User: The target is 8-oxo-dGTP diphosphatase from Spirochaetota: MQRISTAGIARRGSKYLLALRKPGTSIGESWEFPGGKARFGEPPEEALKREFFEEFQIHILVGRMIFHGSFSNRGTDYELQAFDIKILGDGFTLAEHQKIGWFTLDEMIRLSMADSDRSILEFLRNKPVTI
The starting antibody Fv is: VH: EVQLVQSGAEVKKPGASVKVSCKASGYTSTKDSSHWVRQAPGQGLEWIGYIFPGNGYATYRRKFQGRVTMTADTSTSTVYMELSSLRSEDTAVYYCARALYSPKKPGILEYWGQGTLVTVSS VL: DVQVTQSPSSLSASVGDRVTITCRSSQSLLDDDGKDRLSWYLHKPGKAPQLLIYEASKRASGVPDRFSGSGSGTDFTLTISSLQPEDFATYYCQQSEDAPATFGQGTKVEIK

Modelled complex:
Amino acid sequence: MQRISTAGIARRGSKYLLALRKPGTSIGESWEFPGGKARFGEPPEEALKREFFEEFQIHILVGRMIFHGSFSNRGTDYELQAFDIKILGDGFTLAEHQKIGWFTLDEMIRLSMADSDRSILEFLRNKPVTI
Amino acid sequence: EVQLVQSGAEVKKPGASVKVSCKASGYTSTKDSSHWVRQAPGQGLEWIGYIFPGNGYATYRRKFQGRVTMTADTSTSTVYMELSSLRSEDTAVYYCARALYSPKKPGILEYWGQGTLVTVSS
Amino acid sequence: DVQVTQSPSSLSASVGDRVTITCRSSQSLLDDDGKDRLSWYLHKPGKAPQLLIYEASKRASGVPDRFSGSGSGTDFTLTISSLQPEDFATYYCQQSEDAPATFGQGTKVEIK
Repeated sequence: MQRISTAGIARRGSKYLLALRKPGTSIGESWEFPGGKARFGEPPEEALKREFFEEFQIHILVGRMIFHGSFSNRGTDYELQAFDIKILGDGFTLAEHQKIGWFTLDEMIRLSMADSDRSILEFLRNKPVTI
Repeated sequence: EVQLVQSGAEVKKPGASVKVSCKASGYTSTKDSSHWVRQAPGQGLEWIGYIFPGNGYATYRRKFQGRVTMTADTSTSTVYMELSSLRSEDTAVYYCARALYSPKKPGILEYWGQGTLVTVSS
Repeated sequence: DVQVTQSPSSLSASVGDRVTITCRSSQSLLDDDGKDRLSWYLHKPGKAPQLLIYEASKRASGVPDRFSGSGSGTDFTLTISSLQPEDFATYYCQQSEDAPATFGQGTKVEIK
């Protein structure tokens, strides 16, 4: 059994929301699809809603899970669950991140990102586009 | 106030399956999780896994993976735990517990059923 | 798996005594929101377990003031300030910081 980590995939046209983590974490300074750990007995979708509110003071709608994988951090194994999301509102207040940005998949190739986030990027680059 | 009522005691032979029910009454939410915990004779409490009744998503402790299935029937407010390929060491009292989700106290096992004794003997 | 170990395994006490039970975790239970994912339960034979304490120090609804929890990180304590006849039971700590959730081996509190 692995602890669940969540990520939100927000789209604006051909661009995706990323956030740049503040320095001094085990991951270091890197761009990520925002999210966080699910707590014991917490639904992953609710964890994602909670993390977006805690990190950005913004509400979201959580859609279907589009990707799952695994990763390790500081000796703990995680199941990564990535969900489509819709952002409700337009004002981000940053708590855990230096800044946010909207990037195309091609732009993300050049960013510093953890391996787990690169796995999501690889999935998105290979996903068939549906209208 | 939530009340959880479990099905009655079961006696099974090794290799059989058992399905224990847990019916909830009172206030419930789609964000709640339903957990299963067992206690074998002379042993402590052992967490088995949980299910979210609202969407059917379930997670099991690795030692039970492949032998346990949790399901829910929201129309009757009942969750089930089925344990297959029973062994004598599966003899235990099986408890359901419900964690009422809130941002302030996620995942605490606040409400418990009365327990169901499952005895596995030849 | 995260191990949580209780001490003592059993104790004998009289009504009115102050009882202290400790729980030690093999890794920190402090989550990224600053809260310790440690709970305490009371369990009597033939009865369902009862939640006493969550987040290391918060009493569950309906739990008397004589029960208190303390500690952080890896070391936690349950204190019963004045033992009552209904408090003779087995007490369990449970960690829920890492998967799978795990219980301590239990501490049996018996009448002296």
How does it sit?

Expert: The structures and every change in binding come from computation, not measurement. HC and LC mark heavy- and light-chain residues, numbered sequentially along each chain; unprefixed residues are the target's.

The Fv grips the R39–P43 loop. HC H35, HC W47, LC S96 and LC A101 surround F40, while HC F52 lies along G41–P44. Salt bridges join HC K31 to E46, LC D33 to R39 and LC E97 to R3. This design is our initial reference.

User: Does HC P106→S reduce the hold on the target?

Expert: This CDR-H3 proline rests against R39. With serine, the predicted hold is firmer, and the mutant becomes the reference. Serine hydrogen-bonds to the F40 backbone, and the HC P103 backbone bonds to R39, though LC D33 stops packing there. A more flexible, polar residue probably helps the loops meet.

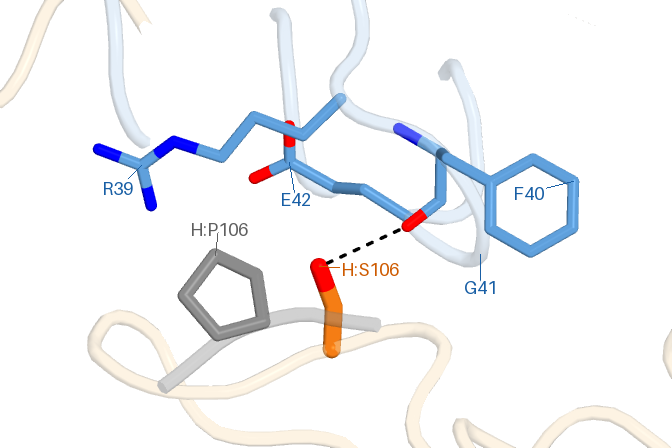
HC P106→S beside R39–E42, with the old side chain gray, the new one orange and target residues blue. These views use one predicted model apiece and draw its polar contacts as dashes; some don't hold up in repeat predictions, and the text doesn't count them.

User: I only want improved binding. Does HC F52→V with HC Y57→N qualify?

Expert: The phenylalanine covers G41–P43, and the tyrosine now grazes M65. The pair doesn't qualify; predicted binding goes down. No reliable pose emerges, but losing both rings may leave too little surface against the target.

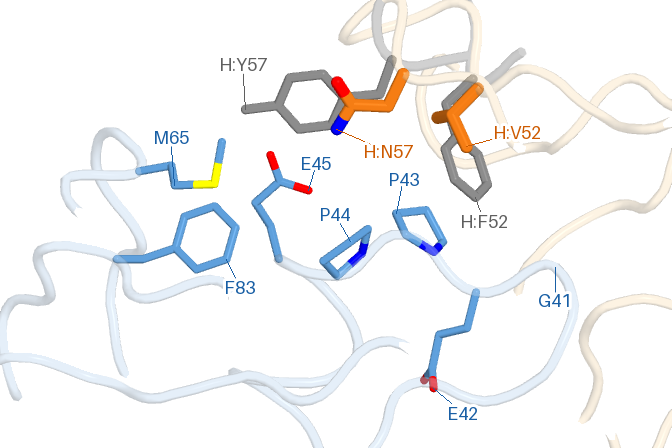
HC F52→V and HC Y57→N near G41–E45 and M65.

User: After HC H35→I, does binding go down?

Expert: The histidine sits against F40. Predicted binding falls sharply with isoleucine, leaving no trustworthy pose. A branched aliphatic group may lack the shape or polarity this pocket needs.

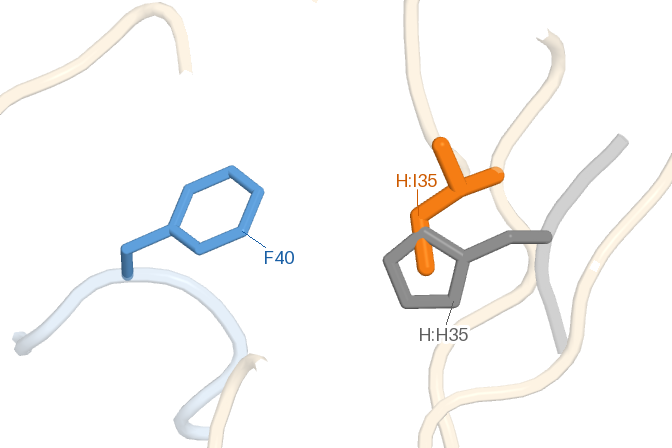
HC H35→I beside F40.

User: Does HC K31→L with HC F52→V loosen the hold?

Expert: The lysine packs against and salt-bridges E46; the phenylalanine covers G41–P43. The modelled hold is about the same, so the reference stays. Leucine still touches E46, and valine reaches only P43. New contacts from HC S33 and HC Y50 to G41, and HC Y57 to P44, may compensate.

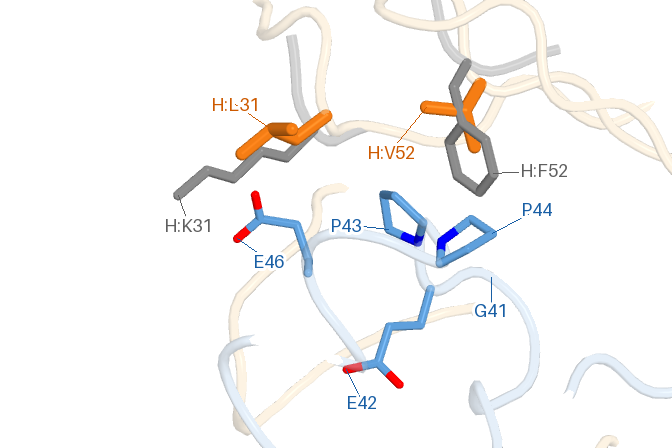
HC K31→L and HC F52→V near G41–P44 and E46.

User: Does HC Y101→L with LC A99→S qualify as an improvement?

Expert: The tyrosine hydrogen-bonds to E42 and contacts P43 and E46; the alanine touches M1. The pair qualifies: predicted binding rises, making this the reference. The pose shifts, with leucine on E42 and serine on M1. HC S33 and HC Y50 gain hydrogen bonds to the G41 and E42 backbones, perhaps outweighing packing lost elsewhere. Neither substitution can be credited alone.

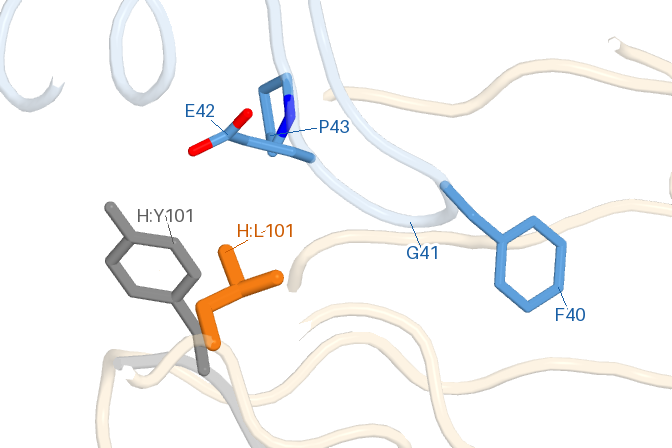
HC Y101→L near F40–P43, with the earlier binder laid onto the mutant's pose.

User: With HC H35→V and LC Q27→D, does binding drop?

Expert: The histidine contacts F40, while the glutamine only brushes R3. Computed binding drops steeply, and the placement is uncertain. The earlier isoleucine result points toward loss of the histidine as the cause.

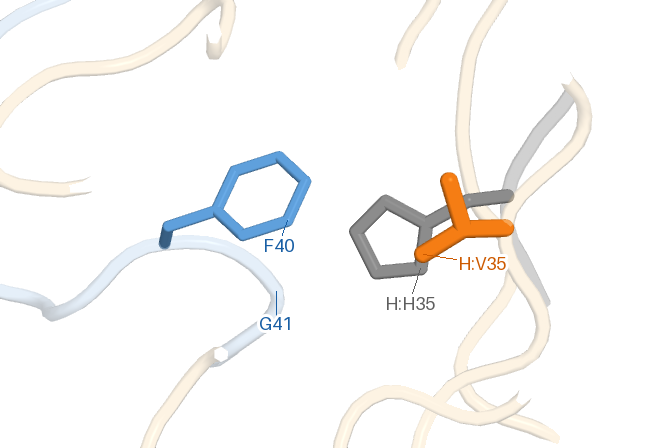
HC H35→V beside F40 and G41.

User: Do HC H35→M, HC Y57→K, LC D33→Q and LC A101→D together reduce the hold?

Expert: The histidine and alanine flank F40, the tyrosine lies on P43 and P44, and the aspartate pairs with R39. The predicted hold is greatly reduced, with no dependable pose. Disturbing the F40 pocket is a plausible cause, but the four effects cannot be separated.

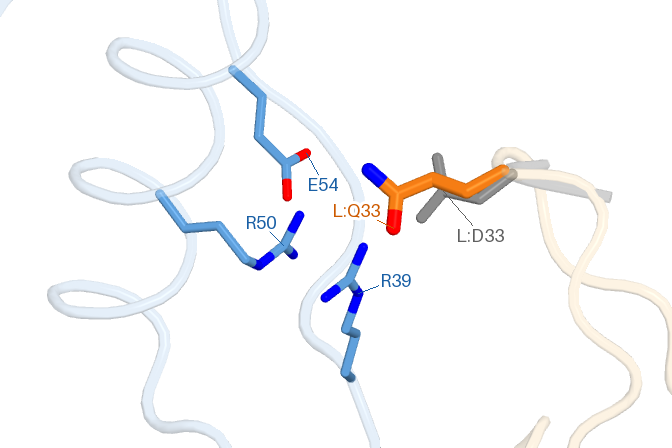
LC D33→Q near R39, R50 and E54.

User: Does HC L109→F with HC E110→D make the cut?

Expert: The leucine touches F40; the glutamate has no lasting target contact. The pair misses the cut, as predicted binding declines. Phenylalanine still meets F40, and HC L101 gains E46, but HC S33 loses G41 and HC T59 loses M1. The larger ring may nudge the target out of position.

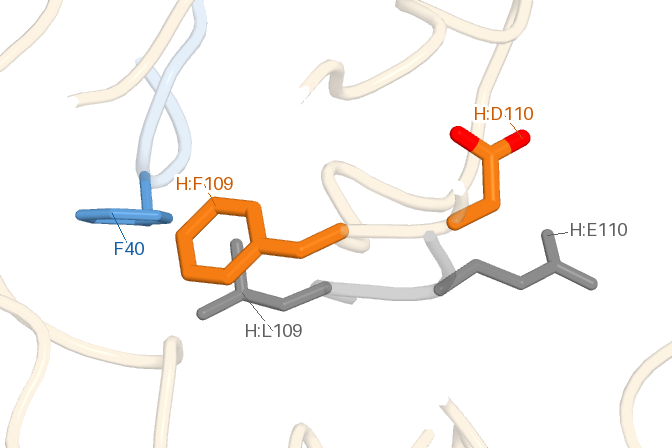
HC L109→F and HC E110→D with F40.

User: After LC R37→K, does binding fall?

Expert: The arginine sits near the similarly charged R39. Predicted binding stays about level, and the reference is kept. Lysine makes no stable contact, HC L101 gains E46, and HC L109 loses F40. Any relief from repulsion seems small or offset.

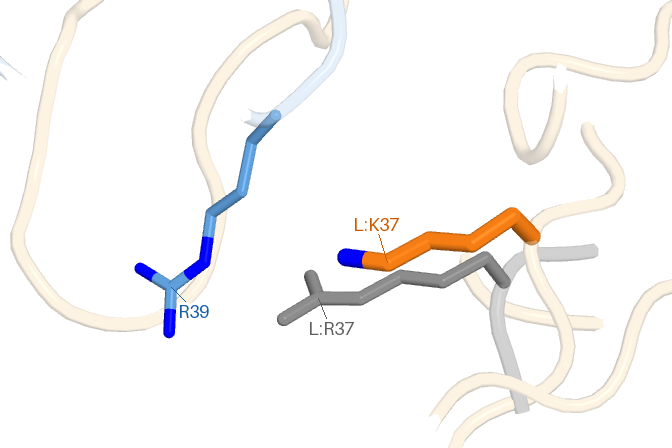
LC R37→K with R39.

User: Does HC Y57→I weaken the grip?

Expert: The tyrosine lies against P43 and P44. The modelled grip is far weaker, without a convincing pose. Aromatic faces pack well on proline rings, which isoleucine probably cannot reproduce.

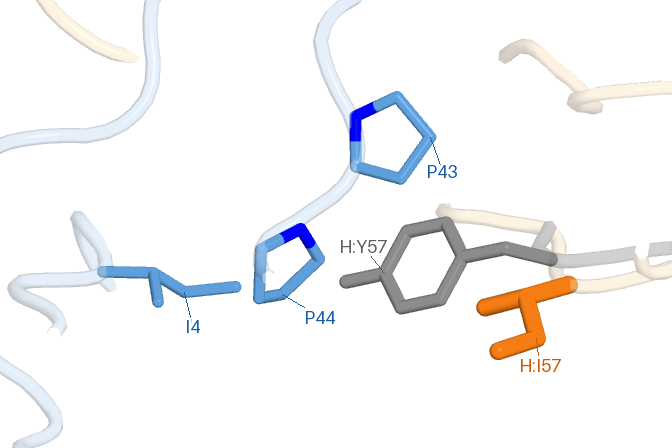
HC Y57→I near I4, P43 and P44.

User: Does HC S102→T with HC S106→T count as a gain?

Expert: HC S102 has no regular contact, and HC S106 now just skims R39. It counts; predicted binding goes up, and this becomes the reference. HC T106 packs against R39, HC T102 stays uninvolved, and LC D31 gains a salt bridge to K37. The added methyl groups may improve packing or steady CDR-H3.

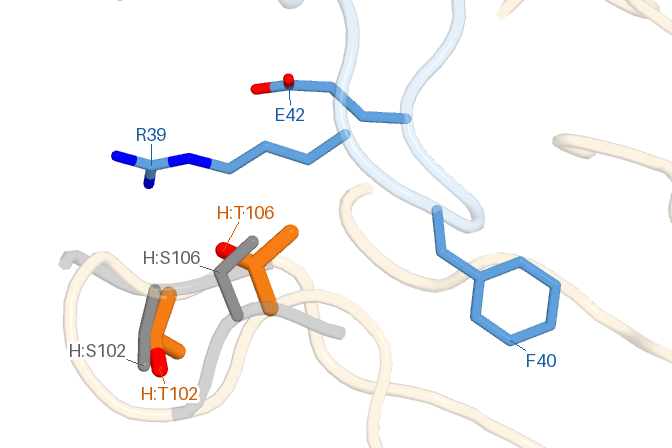
HC S102→T and HC S106→T with R39, F40 and E42.

User: After HC F52→H, does binding go down?

Expert: The phenylalanine now contacts P43 and E46. Predicted binding goes down a long way. Histidine keeps only P43, while the HC K31 bridge to E46 and HC S33 packing on G41 vanish. Since the smaller valine is tolerated in one pairing, polarity may matter more than size.

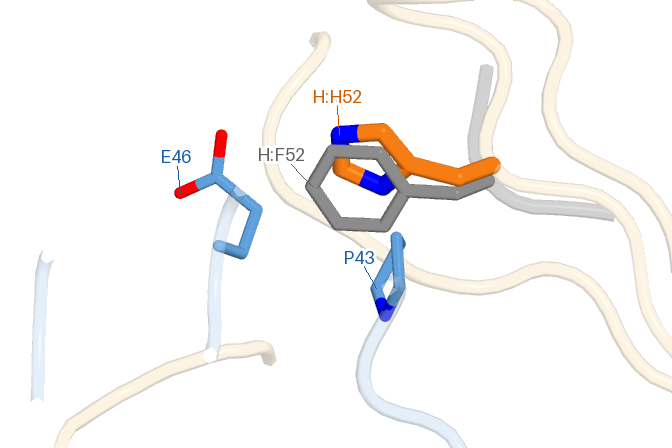
HC F52→H beside P43 and E46.

User: Do HC G56→D, LC K35→D, LC S96→D and LC D98→E lessen the hold?

Expert: The first two positions make no persistent contact; LC S96 touches F40, and LC D98 packs against and salt-bridges R3. The computed hold becomes firmer, so all four enter the reference. LC D96 keeps F40, and LC E98 bridges R3 while reaching M1. HC T106 hydrogen-bonds to the F40 backbone and LC S99 meets F40, though HC S33 loses G41 and LC D31 loses K37. Extra negative charge may suit R3, K37 and R39, but no substitution is isolated.

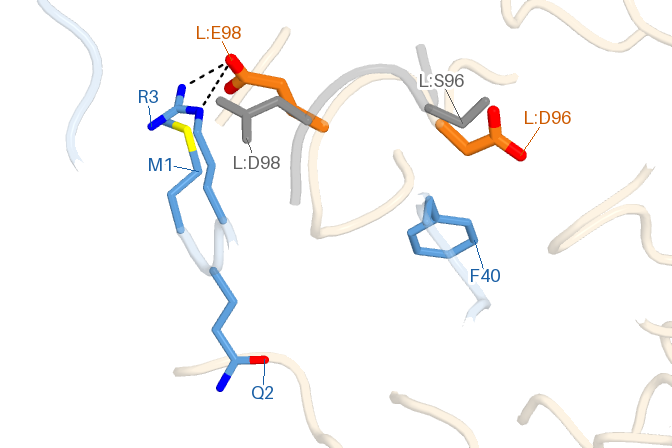
LC S96→D and LC D98→E near M1–R3 and F40.

User: Does HC K31→N with HC Y50→R qualify?

Expert: The lysine bridges E46, close to the positive K49, and the tyrosine rests on G41. The pair doesn't qualify; predicted binding is far lower, with no settled pose. Removing the bridge while putting a long, charged group against the loop may be responsible.

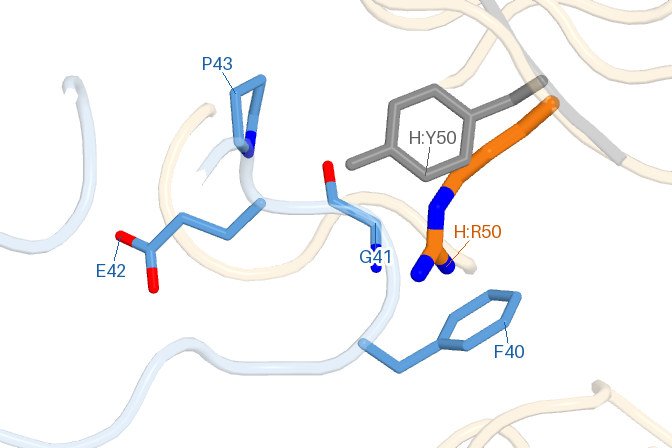
HC Y50→R near F40–P43.

User: With HC F52→L and HC Y57→L, does binding decline?

Expert: Both rings touch P43, with the phenylalanine also on E46 and the tyrosine on P44. Modelled binding declines heavily, and no pose is credible. Hydrophobicity alone apparently cannot replace this aromatic pair.

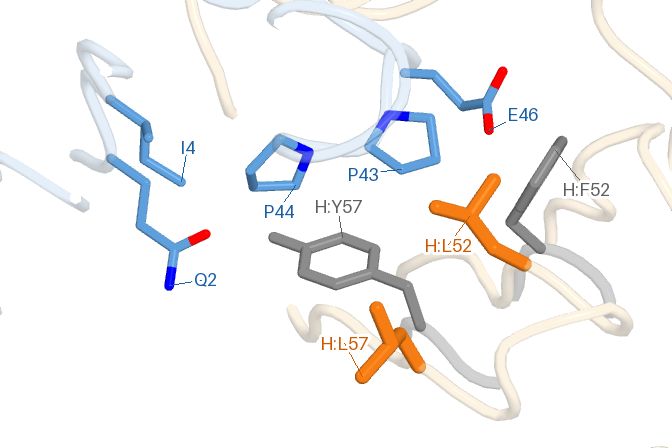
HC F52→L and HC Y57→L near P43, P44 and E46.

User: Does HC Y57→M with HC K104→W reduce the hold?

Expert: The tyrosine covers P43 and P44; the lysine scarcely reaches R39. The expected hold is much reduced, and the pose is unresolved. That fits the other HC Y57 replacements, although the bulky tryptophan could contribute.

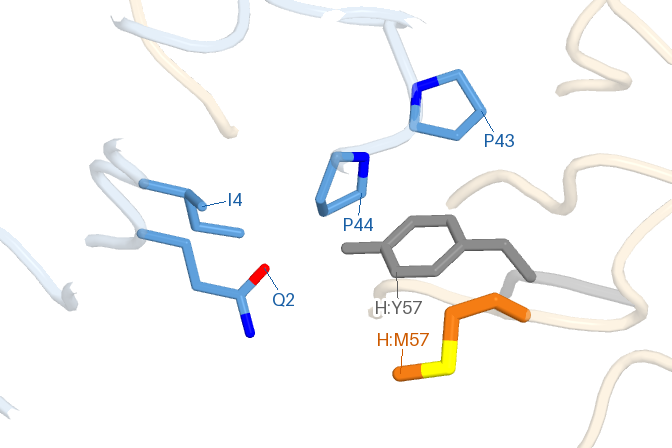
HC Y57→M near I4, P43 and P44.

User: Does HC Y50→E with HC G107→V earn a place?

Expert: The tyrosine contacts G41, and the glycine lightly touches F40 and G41. It earns none; predicted binding plunges. Without a reliable pose the cause is unclear, but glutamate may repel E42 and valine may crowd the loop.

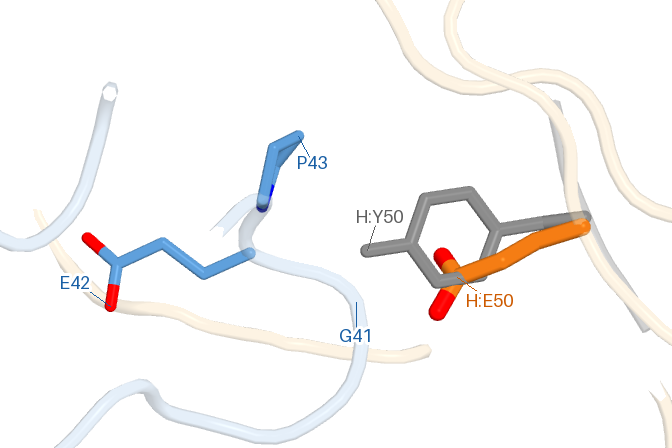
HC Y50→E near G41–P43.

User: Which design is best overall, and what does this target want?

Expert: The best is the last reference: VH: EVQLVQSGAEVKKPGASVKVSCKASGYTSTKDSSHWVRQAPGQGLEWIGYIFPGNDYATYRRKFQGRVTMTADTSTSTVYMELSSLRSEDTAVYYCARALLTPKKTGILEYWGQGTLVTVSS VL: DVQVTQSPSSLSASVGDRVTITCRSSQSLLDDDGDDRLSWYLHKPGKAPQLLIYEASKRASGVPDRFSGSGSGTDFTLTISSLQPEDFATYYCQQDEESPATFGQGTKVEIK

It carries HC G56→D, HC Y101→L, HC S102→T, HC P106→T, LC K35→D, LC S96→D, LC D98→E and LC A99→S. Its predicted binding is far better than the starting design's, with moderate confidence in the interface.

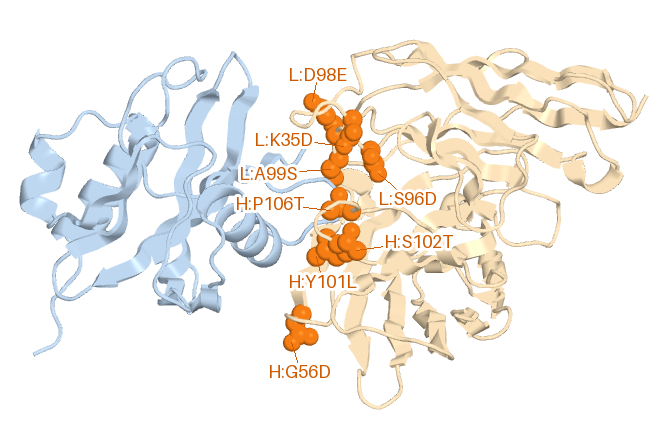
The final complex, with the target pale blue, the binder pale orange and side chains that differ from the start as orange spheres.

The predictions favor enclosing F40 with HC H35, HC W47 and compact side chains at LC 96, 99 and 101. They favor a small hydroxyl-bearing residue at HC 106 to bond with the F40 backbone, and accommodate leucine at HC 101 against E42 and E46. Aromatic HC Y50, HC F52 and HC Y57 cover G41, P43 and P44. At the edges, acidic LC D32 and LC E98 meet K37 and R3, while HC K31 meets E46, a bridge that is dispensable in one pairing.

They disfavor replacing HC H35 or HC Y57, since every mutant that does so fares worse, and putting histidine at HC 52. Charge at HC 50 or LC 101 and added bulk at HC 107 or 109 also look risky, though that evidence comes only from combined substitutions.